The binder covered a mixed surface of helices and strands on its target, a DUF3783 domain-containing protein from core chlorophytes. Hydrophobic side chains lay there beside charged ones, and the strands, including one at the C terminus, offered backbone groups for hydrogen bonding.

The target sequence was: MVRIDTDSSGGLGGTTENVFGPLAVLVVGFLPEEYQAFRAMMVDIEADMVKVVPCSKALLAGSLQQAMESEYPQYEQPPLGQRRALFLSGMYGSEVVELIAAYREAGLPPCAFAAAVPNNWQRNVKELSEAVWRDHAAMMAKQQQQPGGIEDSY

The starting binder, a nanobody, was: DVQLVESGGGLVQAGGSLRLSCAASGFIIIDYITYWGRQAPGKGREWVSGIAAGSDGTAYASSVKGRFTISRDNAKNTLYLQMNNLKPEDTALYYCVKVDRDIGSNTGLIVIDLYWGQGTQVTVSS

Co-folded model of the target and the binder:
Amino acid sequence: MVRIDTDSSGGLGGTTENVFGPLAVLVVGFLPEEYQAFRAMMVDIEADMVKVVPCSKALLAGSLQQAMESEYPQYEQPPLGQRRALFLSGMYGSEVVELIAAYREAGLPPCAFAAAVPNNWQRNVKELSEAVWRDHAAMMAKQQQQPGGIEDSY
Amino acid sequence: DVQLVESGGGLVQAGGSLRLSCAASGFIIIDYITYWGRQAPGKGREWVSGIAAGSDGTAYASSVKGRFTISRDNAKNTLYLQMNNLKPEDTALYYCVKVDRDIGSNTGLIVIDLYWGQGTQVTVSS
């Protein structure tokens, strides 16, 4: 991972666009081969300093904070029907863009992307994942109505 | 309307240099993250170099570090890529990208809108 925005504050105090939380990614709803492909992508973009947390059933029952702060969790196959989501923590805006672009380039399956922010930090992971997916679906429906105005959205 | 127009590509011998330009219109270039990408024939797209919004923060793919330099001229609303010590593996269509990023304050949903230029061809002969 390349740190583009190391010298910029963004200029606006109190925004959720600033770095929040530890440098980590929570991986929700990924099947074993999808999880391994995601891990390989993170190595390819030199993001091996980022802690990758596979979301277990136990972590789904807890807070986003608890999941992001967990130590060395083992991969566990997700519950049936758990939608794919990636929660990104502790990254500058440019790093978020790089990761999502690389995800798309790797041909990984569609998922919703969300950042750790103050308002979601204490929220239950299962409930939050469902809320993120509802917002994602609404955005995709809006984009489908305006296909010519934006070259590429995700 | 957002437009990005790349120029400065061409044929160059290995070890040579080129400077690519990306003229932006419809937005103010310093207000957005922008980057150069490339796509070699028969291969996927590769991120090359980016520059931060509102500052001179820059970053490079490991394959081009020390050889390529990204910059911008805010008065001309133009992004640049100086490419030195070019190698045959640098042969690709080079394009610039404007990034719109939004993060929801409640759920944290990330929405990224990308606007692409048409690209400029760089061909490096051995």

None of these binders was made or assayed, and all structures and binding effects were computed. Residues were numbered sequentially along each chain, not by an antibody scheme.

Most of the starting interface came from the binder's third complementarity-determining region, CDR3. Its G108, I110, I112 and L114 paired backbone to backbone with target A115, F113, Y154 and D152, respectively, while the I110 side chain nestled among hydrophobic residues. Each mutant was built on and compared with the reference, meaning the best design up to that point.

The first mutant combined I51F, S55Y and I112R, and against the starting design the predicted advantage went to the reference by a wide margin. In CDR2, I51 had made no stable contact and S55 had only grazed target S8, whereas I112 had rested on target V97, I100 and Y154. The mutant could not be placed reliably on the target. A charged arginine may have suited that hydrophobic patch poorly, although its effect could not be separated from the others.

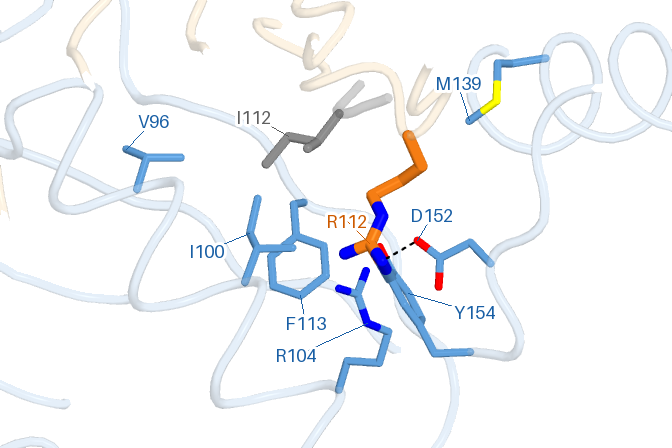
I112R is shown near target I100, R104 and Y154, with the old side chain gray, the new one orange and target residues blue. Dashes in these pictures mark polar contacts in a single prediction; some don't hold up in repeat predictions, and the text doesn't count them.

Judged against the reference, R101L with I112L conferred improved predicted binding. In CDR3, position 101 traded a salt bridge with target E17 for packing against target G93. L112 kept the backbone bond to target Y154, though its packing narrowed to target I100. Elsewhere, binder R45 switched its salt bridge from target E105 to D152. Nonpolar contact near the target helix may have been worth more than the original ion pair, but neither leucine was tested alone. Both were carried forward.

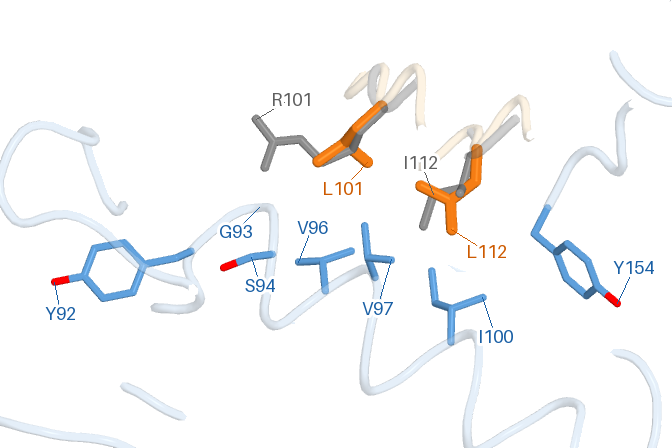
I112L and R101L are shown with target G93, V97, I100 and Y154.

When I33Y, G50Y and N106Y were introduced into the reference, modelled binding held about steady. Y50 in CDR2 gained packing on target I4 and S94 and a hydrogen bond to the latter. However, Y33 in CDR1 retained target G93 while giving up S94 and V97, and Y106 in CDR3 lost a hydrogen bond to target R123. Gains and losses plausibly cancelled, and the reference stayed unchanged.

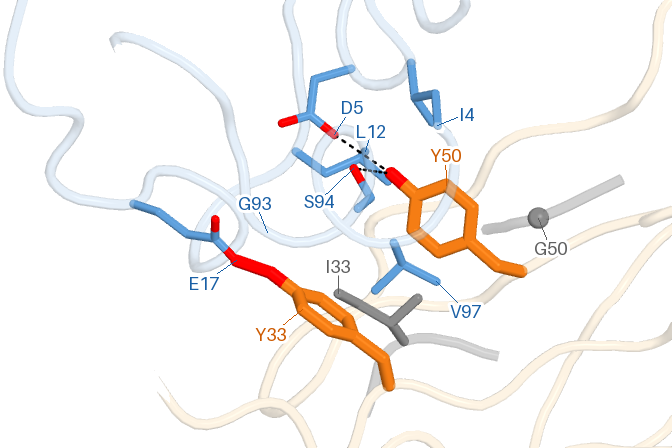
I33Y and G50Y are shown with target I4, G93, S94 and V97.

On this prediction, Y115N made binding weaker. The tyrosine, at the end of CDR3, had only brushed target I150 and E151, and asparagine found no lasting partner. Nearby, hydrogen bonds from binder L112 to target Y154 and from binder D113 to target S153 disappeared. The ring may therefore have helped position CDR3 along the target's terminal strand, and it was retained.

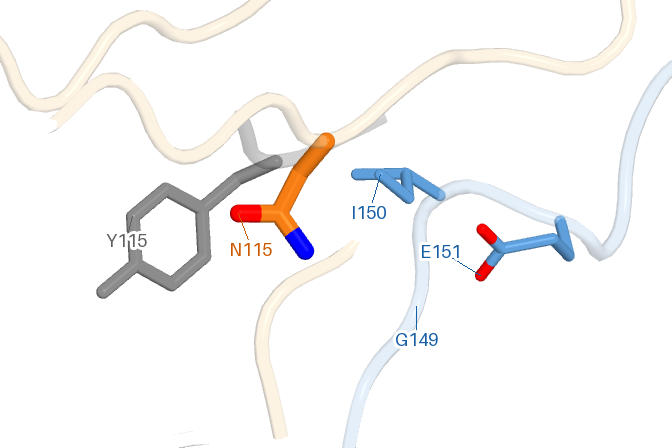
Y115N is shown beside target G149, I150 and E151.

Between the mutant carrying A52K, L101E and T107N and the reference, the computed advantage lay heavily with the reference. K52 in CDR2 lost the alanine's contact with target L12, and E101 lay against that leucine instead of target G93. N107 preserved the threonine's contacts and added a hydrogen bond to target R123, but the binder shifted. New charges near a nonpolar residue were a possible cause, and none of the replacements was kept.

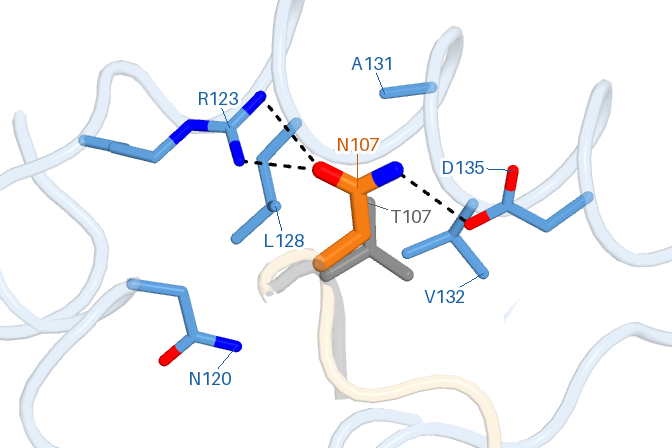
T107N is shown among target N120, R123, A131 and D135.

Compared with the reference, A52L with I103D gave greatly diminished predicted binding. L52 lost the packing on target L12, and D103 in CDR3 merely skimmed target A115, where isoleucine had packed. Binder S105 and N106 also lost their hydrogen bonds to target N119 and R123. Aspartate is costly to strip of water and probably suited this nonpolar spot poorly, though the larger residue at 52 could have contributed. Both were dropped.

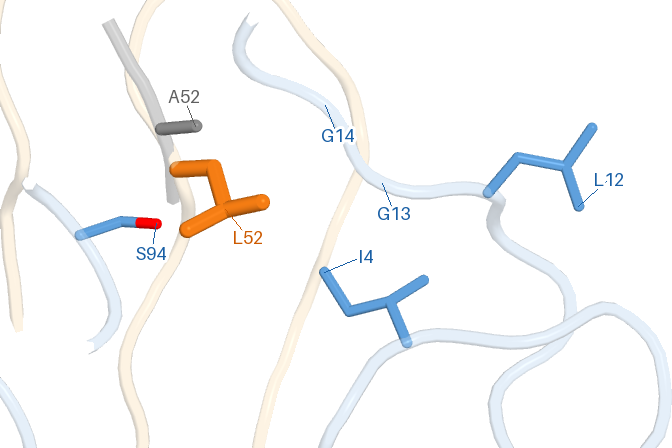
A52L is shown near target I4, L12 and S94.

When G104M, L109F and L114E entered CDR3 together, predicted binding improved. F109 kept the leucine's contacts with target D135 and H136 and also reached M139. E114 formed a salt bridge with target R104 and retained the backbone bond to target D152, despite their like charges, while losing the one to target E151. M104 made only glancing contacts, and binder W116 gained a hydrogen bond to target D152. The broader ring and new ion pair may both have helped, and all three replacements joined the reference.

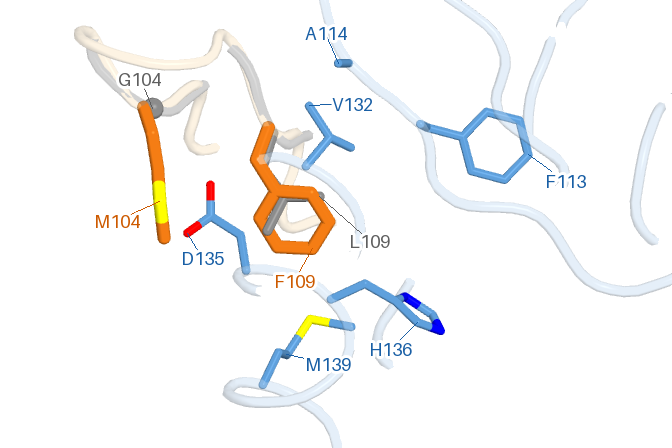
L109F and G104M are shown with target D135, H136 and M139.

I33V with F109W was expected to make binding much weaker. The shorter V33 lost the isoleucine's hold on target G93, S94 and V97. W109 added packing on target V132, but binder T107 lost its hydrogen bond to target D135. Either a gap at 33 or crowding at 109 could have been responsible, and the reference stood.

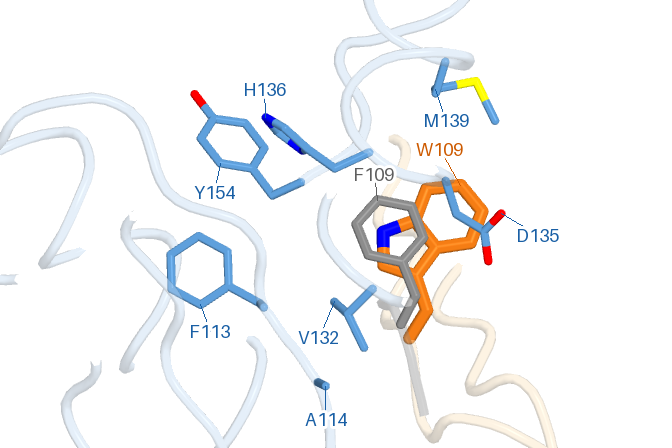
F109W is shown against target V132, D135, H136 and M139.

S105H versus the reference was roughly a tie in predicted binding. Both serine and histidine at this CDR3 position made a backbone hydrogen bond with target N119, which suggested that the side chain mattered little. Serine stayed.

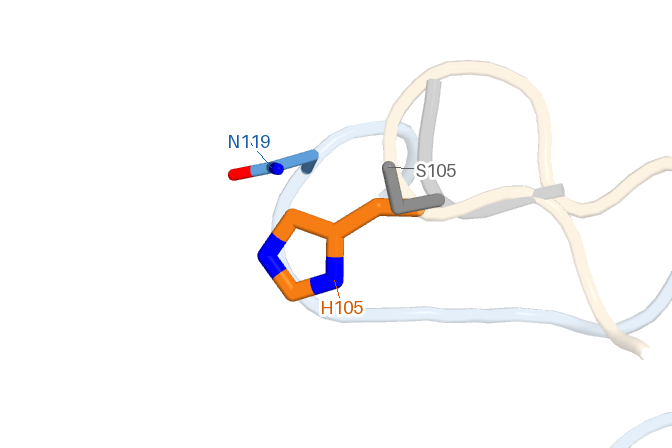
S105H is shown next to target N119.

Judged against the reference, L112F conferred diminished binding in the model. The leucine by now packed on target V97, I100 and Y154. Phenylalanine kept the first two and reached target R104, but lost both packing and backbone pairing with Y154. The binder shifted, and its D113 and E114 lost hydrogen bonds to target S153 and D152. The ring seemed too bulky to let CDR3 lie along the terminal strand, and leucine was retained.

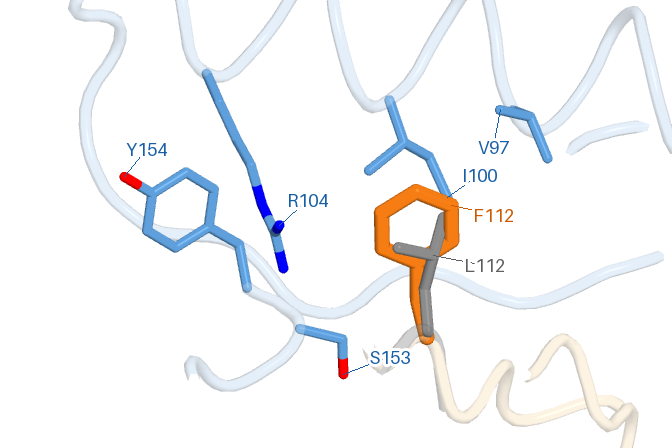
L112F is shown with target V97, I100, R104 and Y154.

With G108P and L112Y introduced, computed binding declined sharply. P108 kept the backbone bond to target A115 and added packing on residues including target F87, L128 and V132. Yet the pose moved, binder S105 and T107 lost their bonds to target N119 and N120, and Y112 let go of target Y154. The extra packing apparently did not repay the disturbed hydrogen bonding, and neither replacement was adopted.

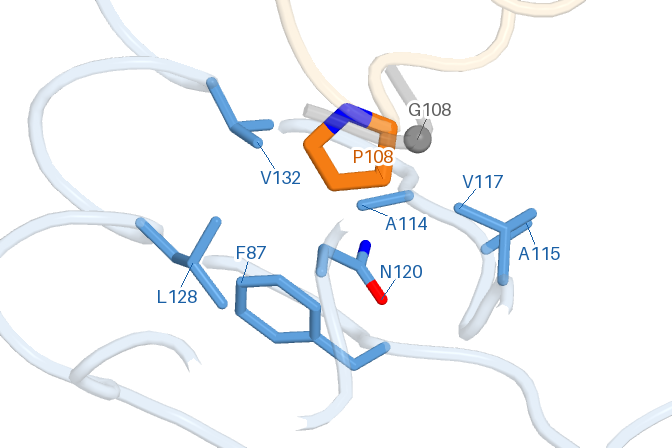
G108P is shown among target F87, A115, N120, L128 and V132.

On this prediction, A52P with G108L made binding far weaker. A52 had lightly touched target L12 and S94, while G108 had paired with the backbone of target A115. No dependable arrangement of the complex emerged, so there were no new contacts to read. Leucine may have lacked room where glycine had fitted, or proline may have distorted CDR2. The reference was unchanged.

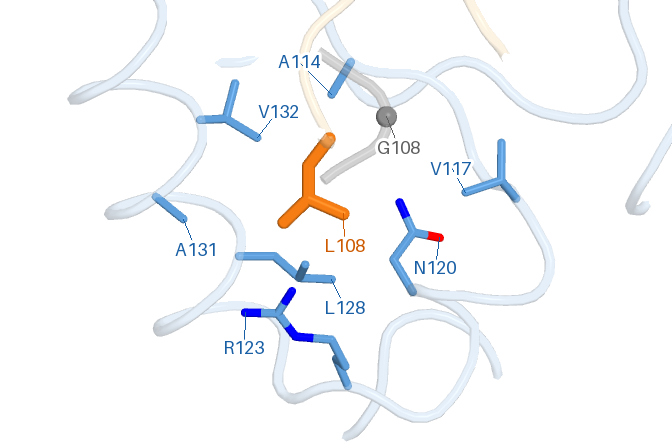
G108L is shown near target A114, N120, L128 and V132.

For Y35D, G108A and D113G against the reference, the predicted advantage went strongly to the reference. Y35 in CDR1 had leaned on target V97, and D113 had touched target I150 and hydrogen-bonded to target S153. Again the binder found no convincing placement, and the replacements were discarded. Even a methyl group at 108 might have hindered pairing with target A115, but losing the other side chains was an equally reasonable explanation.

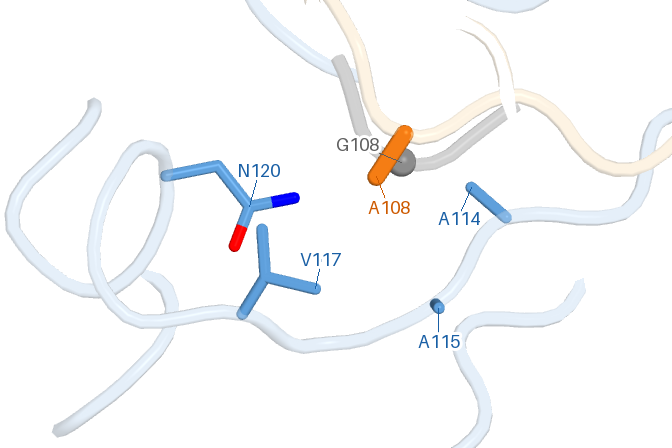
G108A is shown beside target A114, A115, V117 and N120.

Relative to the reference, I103L conferred improved predicted binding. Leucine maintained the packing on target A115 and also reached target L12. The pose adjusted, and binder Y115 gained a hydrogen bond to target E151. Moving the side chain's branch farther from the backbone probably let it span both nonpolar residues. This mutant became the reference.

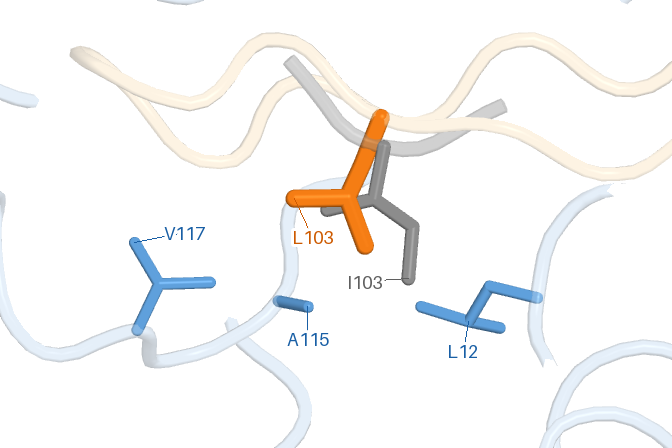
I103L is shown with target L12, A115 and V117.

When S105M and L112Y were introduced, modelled binding declined. M105 kept the backbone bond to target N119 and added packing on target V117. Y112 once more exchanged target Y154 for R104, the binder shifted, and its R45 lost the salt bridge to target D152. The resemblance to L112F pointed to the aromatic ring as the likelier cause. Neither replacement was kept.

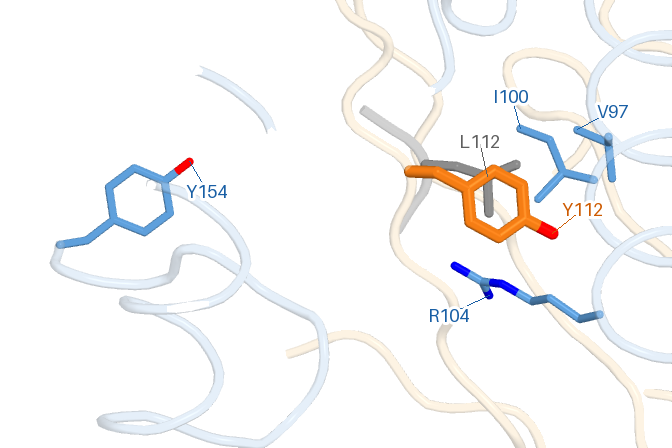
L112Y is shown among target V97, I100, R104 and Y154.

The best design overall carried R101L, I103L, G104M, L109F, I112L and L114E, and was predicted to bind far better than the start.

Its sequence was: DVQLVESGGGLVQAGGSLRLSCAASGFIIIDYITYWGRQAPGKGREWVSGIAAGSDGTAYASSVKGRFTISRDNAKNTLYLQMNNLKPEDTALYYCVKVDLDLMSNTGFIVLDEYWGQGTQVTVSS

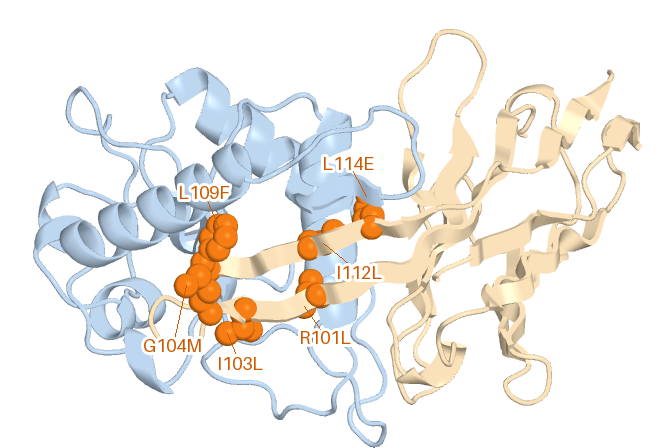
The final complex is shown with the target pale blue, the binder pale orange and side chains that differ from the start as orange spheres.

The predictions favored a CDR3 whose backbone paired with the target's strands, through binder positions 108 and 110 at target A115 and F113, and 112 and 114 at target Y154 and D152. Around that pairing they favored aliphatic binder side chains: isoleucine at 33 and 110, and leucine at 101, 103 and 112. The best design also set phenylalanine at 109 against target H136 and M139, glutamate at 114 opposite target R104, and tyrosine at 115 beside target E151. Among the gains, only I103L was isolated.

The predictions disfavored aromatic rings at binder position 112 and asparagine at 115. Combined replacements also argued, less directly, against charges at 103 or 112, glutamate at 101, a shorter residue at 33, and replacing A52 or G108. Added packing tended to be favored only when the CDR3 backbone stayed bonded along the target.